# Mutations in a minibinder against a Chionoecetes opilio reverse transcriptase zinc-binding domain-containing protein

Target, the reverse transcriptase zinc-binding domain-containing protein of Chionoecetes opilio (possibly one domain of it): MQPPTREKERLTPLSTLHLDEYDMTRHHWWTHSPSRALDTAVTRLRIGHTRLNSHLHKLGMTDDPHCPWCPTYLDTPEHLLLQCPRHHSHRTALLQSLYPLLLRRPTLADLLGGSPDPGLAFKILKHTRTFLQKSGQLHRI

Starting minibinder: QPLSRAERRRIMLRRLARLFDPDEVADFGELFYADDDEENEPDPNNPDDFDEFVSMFRIFRALRRRAAA

In silico complex, binder last:
Amino acid sequence: MQPPTREKERLTPLSTLHLDEYDMTRHHWWTHSPSRALDTAVTRLRIGHTRLNSHLHKLGMTDDPHCPWCPTYLDTPEHLLLQCPRHHSHRTALLQSLYPLLLRRPTLADLLGGSPDPGLAFKILKHTRTFLQKSGQLHRI
Amino acid sequence: QPLSRAERRRIMLRRLARLFDPDEVADFGELFYADDDEENEPDPNNPDDFDEFVSMFRIFRALRRRAAA
């Protein structure tokens, strides 16, 4: 009996937060509607279906699953949002924006709108969007 | 002459309220504009910024509907 794989049967707990996935996933981010790119990015990050190298490697589309700047680290949403030093200035701005809201270091779940308070979840997602936009990484999600 | 922050906010929310429920749009505006983050605010003279504004409103609405469950 093999264990279930995380990419297919065990989506992260974030996918169980019941965001309206139909509103978030009904467009193609490569069209000429850039406002829909963030909707798709949040959904893709939550379910792990991204253009980051860890996911592309699972699909057989790259030989190297690692971050382009951190060759010993897998190129994952957690690495991108919370760890990769390439984005240090933008992450510092993100953490500074979130500190008054959380009074602690944010988790990946926080950054993807995991708070049960809809106002707090929205404010954090707005700052996550700013990070993805300013870091130039939106196209990789 | 460049538009003030208050004028940009008013234009964006008025446009949004033509497409969606005005009470929901008002609640969204309170949250969207709560932070002092003017440099990242939408520009009514950039049509792509309105599309992004609509996208953020839809996220807000989805989160409110999740919380009501």
């Amino acid at each position: 009996m093999q264990p279930p794989t995380r990419e297919k049967e065990r989506l992260t707990p974030l996918s169980t937060l019941h965001l309206d996935e139909y509103d978030m996933t009904r467009h193609h981010w490569w069209t000429h509607s850039p406002s829909r790119a963030l909707d798709t990015a949040v959904t893709r990050l939550r379910i792990g279906h991204t253009r980051l190298n860890s996911h592309l490697h699972k699909l057989g589309m790259t030989d190297d699953p690692h971050c382009p700047w951190c060759p010993t680290y897998l190129d994952t949403p957690e690495h991108l949002l919370l760890q990769c030093p390439r984005h240090h200035s933008h992450r510092t701005a993100l953490l500074q924006s979130l500190y008054p809201l959380l009074l602690r270091r944010p988790t990946l779940a926080d950054l993807l709108g995991g708070s049960p308070d809809p106002g707090l979840a929205f404010k954090i997602l707005k700052h996550t969007r700013t990070f993805l936009q300013k870091s130039g990484q939106l196209h990789r999600i | 002459q460049p538009l003030s922050r208050a004028e940009r906010r008013r234009i964006m929310l008025r446009r949004l309220a033509r497409l969606f429920d005005p009470d929901e749009v008002a609640d969204f505006g309170e949250l969207f504009y709560a932070d002092d983050d003017e440099e990242n605010e939408p520009d009514p003279n950039n049509p792509d910024d309105f599309d992004e504004f609509v996208s953020m409103f839809r996220i807000f609405r989805a989160l409110r509907r999740r919380a009501a469950a």

All structures and effects described here are predictions from a structural model, unverified by experiment.

## L31V/N40V/E52R

L31V/N40V/E52R probably impairs binding severely. In the parent sequence, here the starting design, L31 of helix 2 rests against target G119 and F122, and the loop residue N40 hydrogen-bonds to target K134. E52 of helix 3 touches target S35 and forms a salt bridge with target R129.

The variant cannot be placed reliably on the target. Arginine would set a positive charge beside R129, while the valines shorten a hydrophobic contact and remove a polar one. Any of these could contribute.

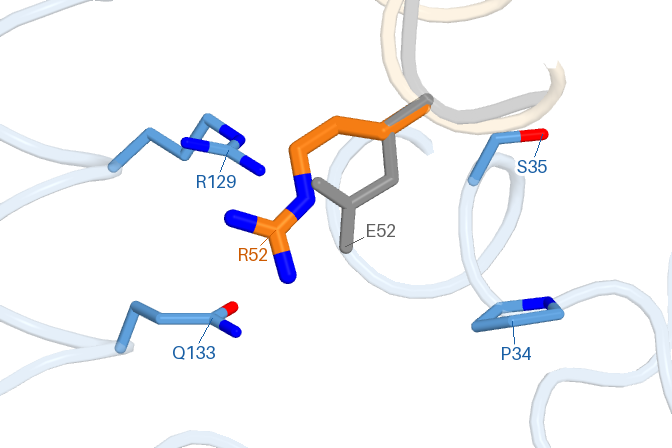
E52R overlaid on the parent's pose near target S35 and R129, with the old side chain gray, the new one orange and target residues blue. In every panel, a dashed line is a polar contact in that particular model; a bond that most other predictions lack is treated as absent in the text.

## F28I/A67E

The F28I/A67E variant shows much poorer predicted binding. The parent's F28, in helix 2, lies against target F122, and A67, near the end of helix 3, meets target P118. Both contacts are nonpolar. Isoleucine removes an aromatic face from one and glutamate brings a charge to the other, which may be why the model finds no dependable binding mode.

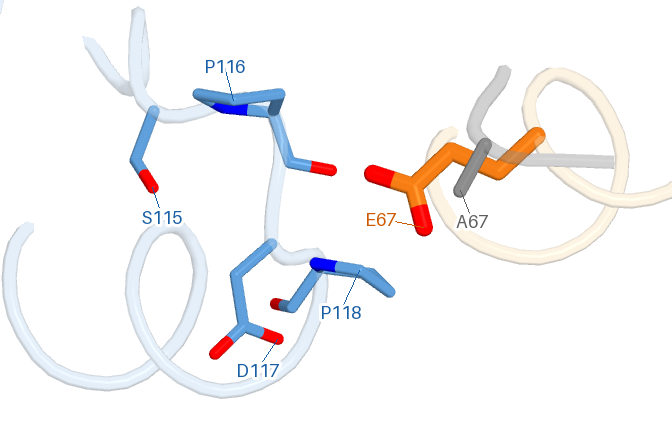
A67E overlaid on the parent's pose, with target S115, P116, D117 and P118.

## D35G/S55Q/R64V

According to the model, D35G/S55Q/R64V greatly diminishes binding. In the parent, the loop residue D35 hydrogen-bonds to target H127. In helix 3, S55 hydrogen-bonds to the backbone of target S35, and R64 leans on target P118.

Glycine removes a hydrogen-bonding side chain, glutamine needs more room than serine, and valine has less reach than arginine. The variant's placement is too uncertain to show which matters.

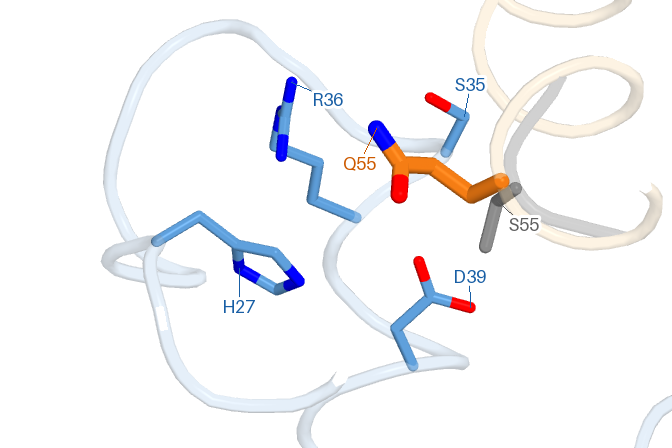
S55Q overlaid on the parent's pose, with target H27, S35, R36 and D39.

## F60W/R66L/A67I

For F60W/R66L/A67I, a large impairment is probable. All three positions lie in helix 3, where the parent's F60 contacts target F122 and A67 contacts target P118. Binder R66, despite the nearby positive charge of target R46, hydrogen-bonds to the backbone of target G113 and S115.

Leucine's side chain cannot make those bonds, and the other mutations add bulk. No trustworthy complex emerges, so the parent sequence stands.

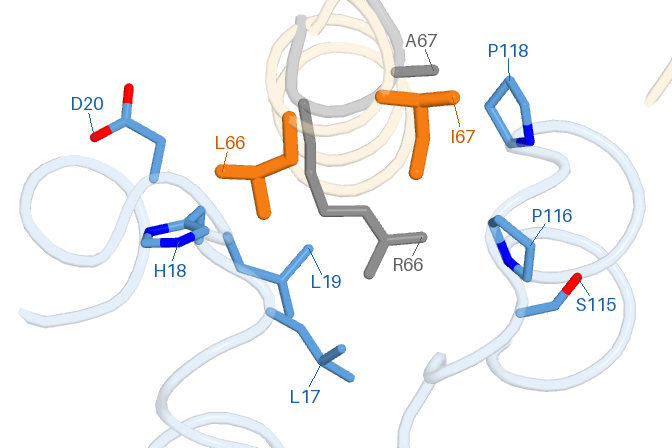
R66L and A67I overlaid on the parent's pose, with target residues including S115, P116 and P118.

## F32W/S55A

The F32W/S55A variant shows better binding in the model. In helix 2, W32 keeps the phenylalanine's contacts with target F122 and K126 and adds a backbone hydrogen bond to K126. A55 gives up the serine's bond to target S35 and touches target T40.

The binder settles differently: L31 reaches target K123, D37 forms a salt bridge with target K134, and M56 trades target K126 for V42. The bond from binder N40 to K134 is lost. A broader ring may suit the surface formed by F122 and the aliphatic stem of K126, but neither mutation can be credited alone. This variant becomes the parent sequence.

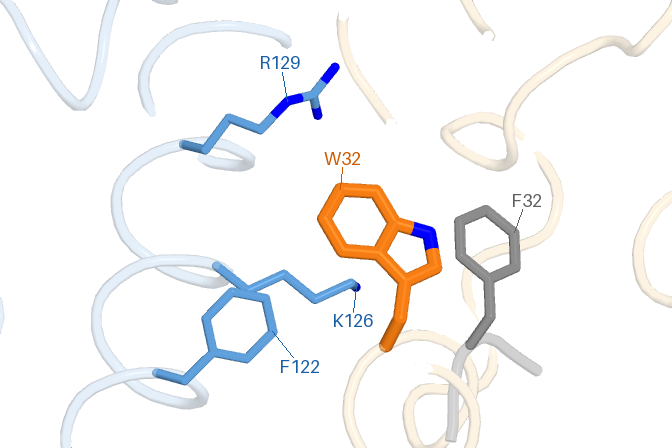
F32W beside target F122, K126 and R129.

## D35M

D35M is predicted to diminish binding sharply. In the current parent, the loop residue D35 forms a salt bridge with target K126. Uncharged methionine cannot replace it, and the model no longer settles on a convincing complex. Together with the earlier variant carrying glycine here, this suggests that the lysine and histidine on this face favor an acidic partner.

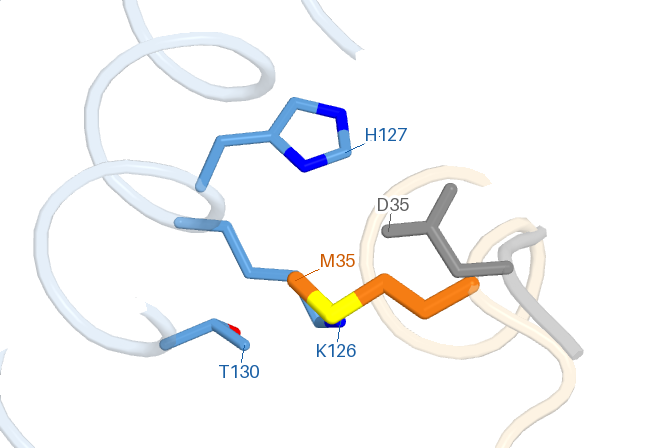
D35M overlaid on the parent's pose, with target K126, H127 and T130.

## F28I

With F28I alone, a severe impairment is likely. The parent's F28 lies against target F122, whereas the variant has no well-defined position on the target. Isoleucine is hydrophobic too, so the loss probably concerns shape: a short, branched side chain cannot reproduce a flat ring. In this parent, the mutation is damaging without A67E.

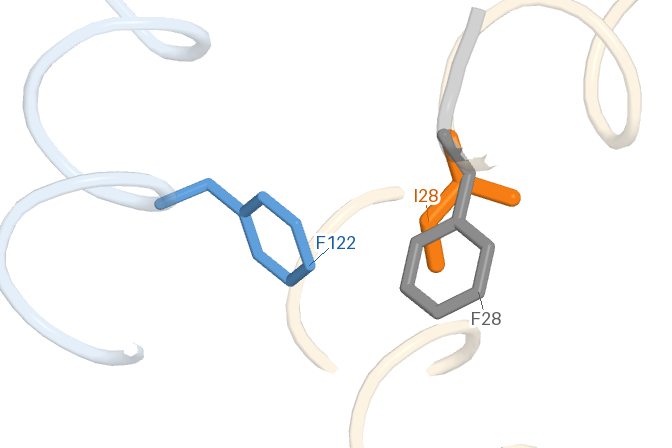
F28I beside target F122.

## E52Q/F60T/A67G

The E52Q/F60T/A67G variant shows far weaker computed binding. Each mutation takes something from helix 3. Glutamine removes the charge that pairs with target R129, threonine removes the ring that meets target F122, and glycine removes the methyl group against target P118. Glycine also tends to destabilize helices. The resulting pose is unreliable, and the effects cannot be separated.

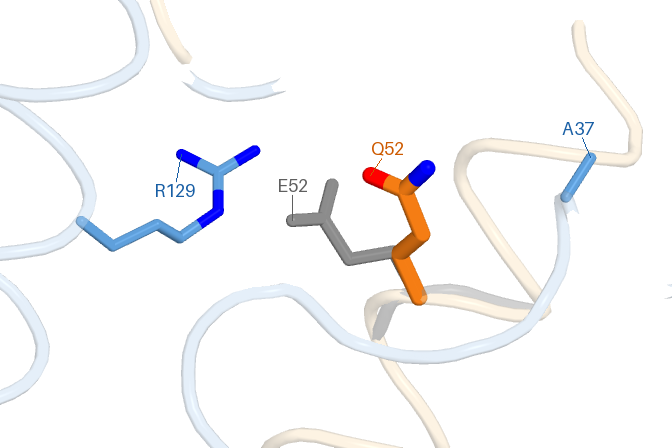
E52Q overlaid on the parent's pose, with target A37 and R129.

## L19R

From what the model says, L19R greatly enhances binding. Position 19 lies in binder helix 1, and neither leucine nor arginine touches the target consistently. The binder nevertheless repositions, and its loop residue N40 gains hydrogen bonds to target R129 and T130.

The effect seems indirect, and the contacts do not reveal how it arises. L19R joins F32W and S55A in the parent sequence.

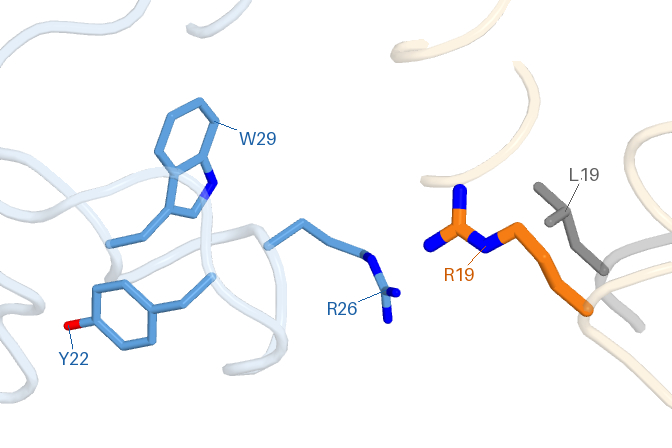
L19R, shown with target Y22, R26 and W29.

## F60W

The probable result of F60W is a large impairment. W60 contacts target F122 just as the phenylalanine does, but the binder moves. Farther along helix 3, R64 leaves target P118, and R66 loses its hydrogen bonds to the backbone of target G113 and S115. In this parent, accommodating the larger ring may displace the end of the helix.

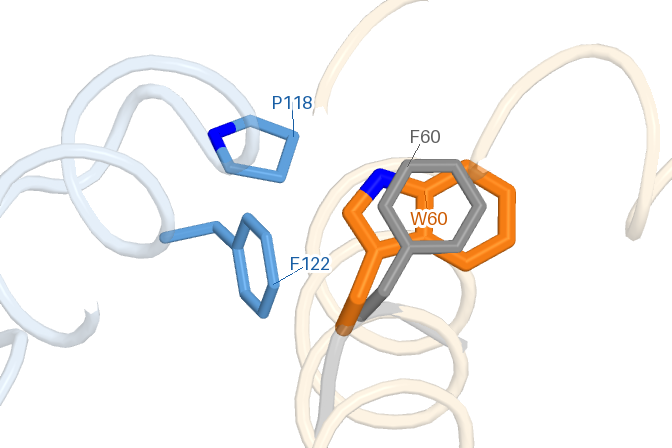
F60W near target P118 and F122, with the parent binder overlaid on the variant's pose.

## W32Y

The W32Y variant shows much poorer binding in the prediction. Tyrosine still lies against target F122 and K126, but the backbone hydrogen bond to K126 disappears. Binder L31 loses target K123, D37 loses its salt bridge to target K134, and N40 exchanges target R129 for K134. Binder M56 returns to target K126.

These changes undo much of the arrangement that arrived with F32W/S55A, suggesting that tryptophan helps maintain it in this parent.

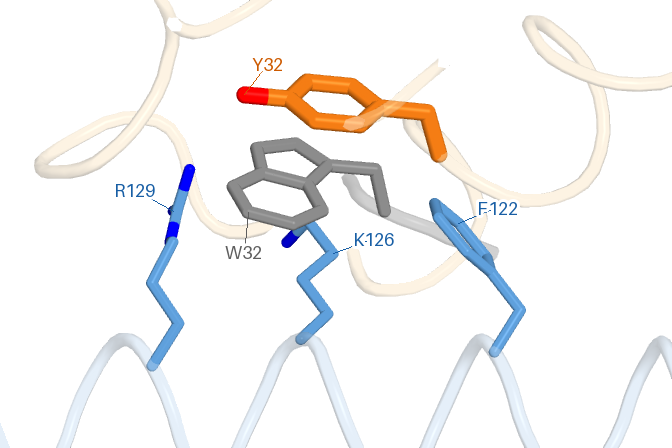
W32Y beside target F122, K126 and R129.

## R19V/D37R

The model indicates that R19V/D37R strongly diminishes binding. V19 gains a contact with target M24, while R37 forfeits the aspartate's salt bridge to target K134 and only grazes target S97. In the altered pose, binder D35 loses its salt bridge to target K126, and N40 loses target R129 and T130.

Reversing a loop charge beside a basic surface is a plausible cause, although the variant also removes the beneficial R19.

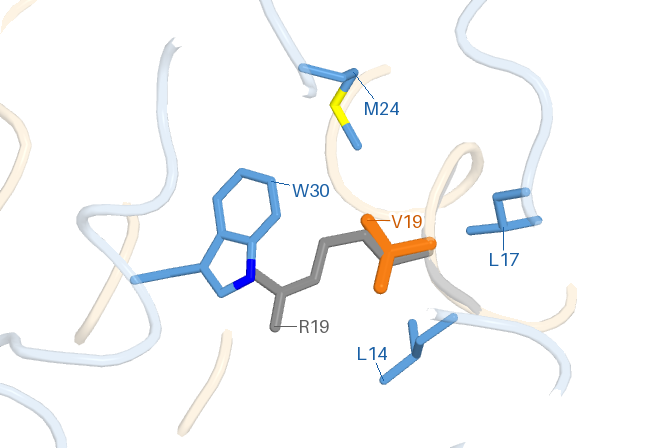
R19V with target L14, L17, M24 and W30, the parent binder overlaid on the variant's pose.

## R19M/W32F

A large impairment is also probable for R19M/W32F. M19, like the arginine, has no lasting contact with the target. F32 retains the tryptophan's contacts with target F122 and K126, including the backbone hydrogen bond.

The losses appear elsewhere as the binder shifts: N40 releases target R129 and T130, and M56 leaves target V42. Those N40 bonds first appeared with L19R, which points tentatively to position 19, but W32F may contribute.

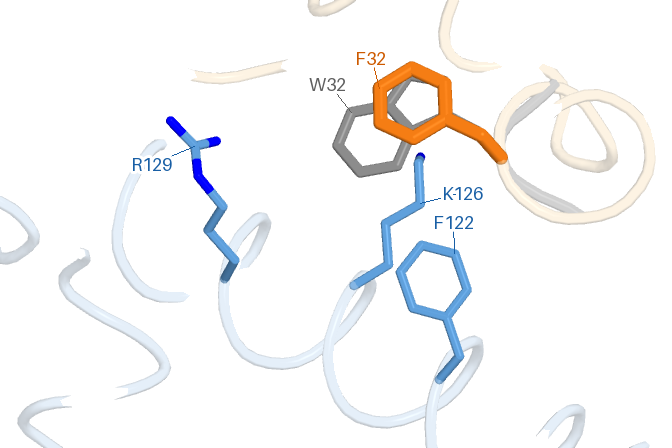
W32F beside target F122, K126 and R129.

## L31D

The L31D variant shows far poorer modelled binding. The parent's L31 rests against target F122 and K123. Aspartate keeps the F122 contact and gains a backbone hydrogen bond to target K126, but loses K123 and forms no salt bridge. Binder N40 also loses target R129, while R66 moves away from target R46 and loses its bond to target G113.

Despite the neighboring lysines, this position appears to need a nonpolar side chain, probably because it sits against the F122 ring.

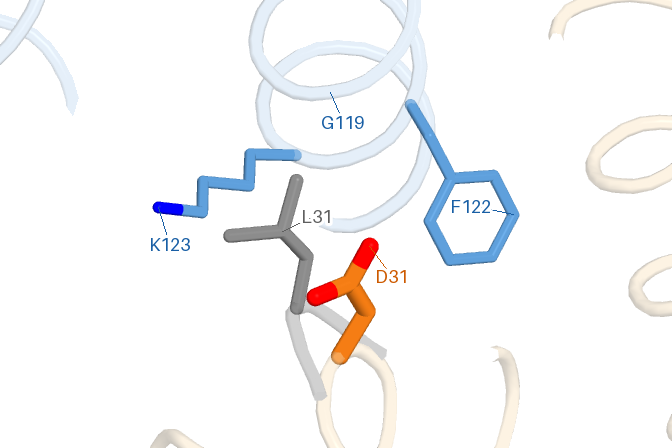
L31D beside target G119, F122 and K123.

## E30R/W32Y/F60W

In the model, E30R/W32Y/F60W enhances binding. Position 30, in helix 2, makes no persistent target contact with either side chain. Y32 retains target F122 and K126, this time with the backbone hydrogen bond intact, and W60 now spans target P118 and F122.

As the binder reseats, D48 meets target P34 and E52 gains hydrogen bonds to target S35. The salt bridges from binder D35 and D37 to target K126 and K134 are lost, as is the bond from N40 to target R129.

W32Y and F60W are each strongly unfavorable alone in the same parent. A smaller ring at 32 may complement a larger one at 60, or R30 may act indirectly; no variant distinguishes these possibilities. All three mutations pass into the parent sequence.

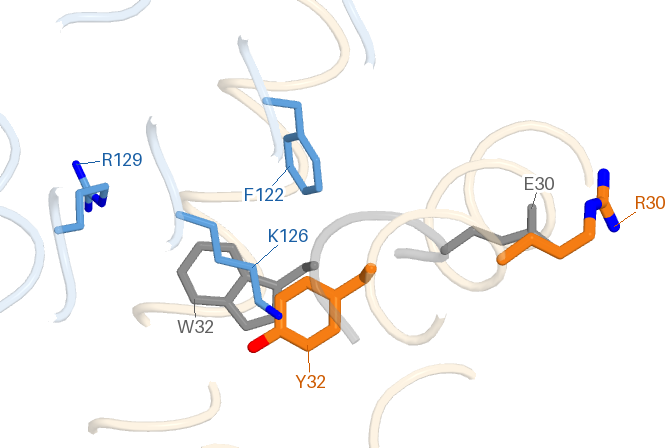
W32Y and E30R, with target F122, K126 and R129.

## A55Y/R66H

A55Y/R66H probably brings a severe impairment. The parent's A55 only brushes target S35 and R129, whereas Y55 presses against S35. H66 loses the arginine's hydrogen bonds to the backbone of target G113 and S115 and finds no stable replacement. Binder E39 gains a salt bridge to target K134, but E52 loses a hydrogen bond to S35 and I59 leaves R129.

Tyrosine may crowd the S35 region, and histidine may be too short to reach the target loop. The parent is retained.

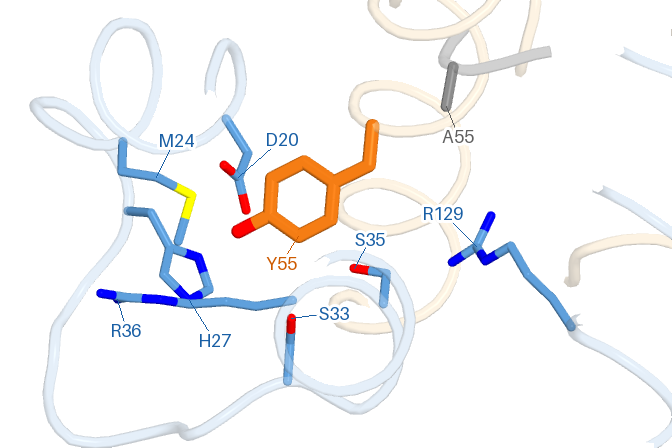
A55Y among target residues including H27, S35, R36 and R129.

## W60M

The W60M variant shows much weaker predicted binding. Methionine still contacts target P118 and F122, yet the pose changes. Binder L31 loses target K123, D48 loses target P34, and E52 loses its backbone hydrogen bond to target S35.

Salt bridges from binder D35 and E39 to target K126 and K134, respectively, and added contact between E52 and target R129 do not compensate. A flexible chain may support this arrangement less well than a rigid ring, and W60 stays.

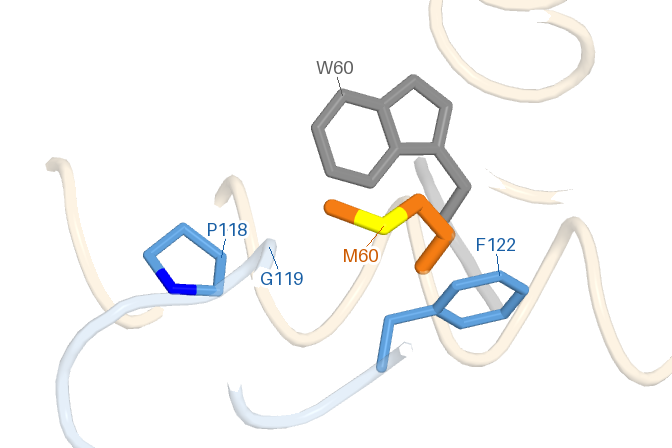
W60M beside target P118, G119 and F122.

## The resulting design

The best design carries L19R/E30R/F32Y/S55A/F60W relative to the start. It is predicted to bind far better, with a confidently modelled interface.

Final sequence: QPLSRAERRRIMLRRLARRFDPDEVADFGRLYYADDDEENEPDPNNPDDFDEFVAMFRIWRALRRRAAA

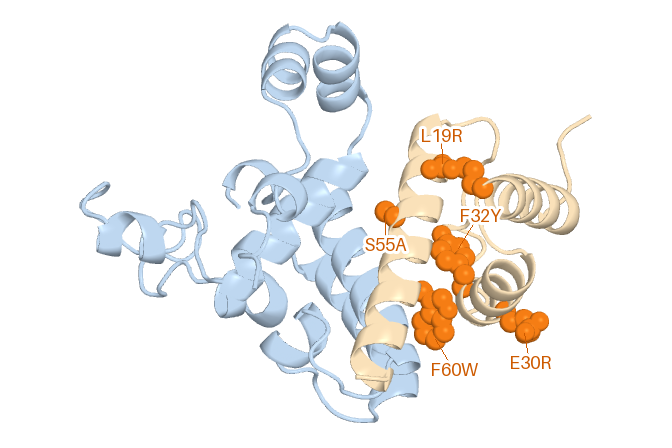
The final complex, with the target pale blue, the binder pale orange and side chains that differ from the start as orange spheres.

## What the target wants from a binder

The predictions favor a hydrophobic cluster around target F122, extending to P118 and the stems of K123 and K126. Binder F28, L31, Y32, M56, W60 and L63 supply it, with A67 against P118. They favor a ring at 28, a nonpolar side chain at 31, and aromatics at 32 and 60 chosen in context, since Y32 and W60 help only in the combination that includes R30.

Around this cluster, the model favors polar partners: binder D35 for target H127 or K126, N40 for the region from R129 to K134, and E52 for S35 and R129. A long hydrogen-bond donor, R66, reaches the target backbone at G113 and S115. Arginine is also favored at binder position 19, though contacts do not explain why.

The clearest changes to avoid are isoleucine at 28, aspartate at 31, and methionine at 35 or 60. Evidence from combined mutations also argues, less directly, against positive charge at 37 or 52, bulk at 55, shorter side chains at 66 and replacing the alanine at 67.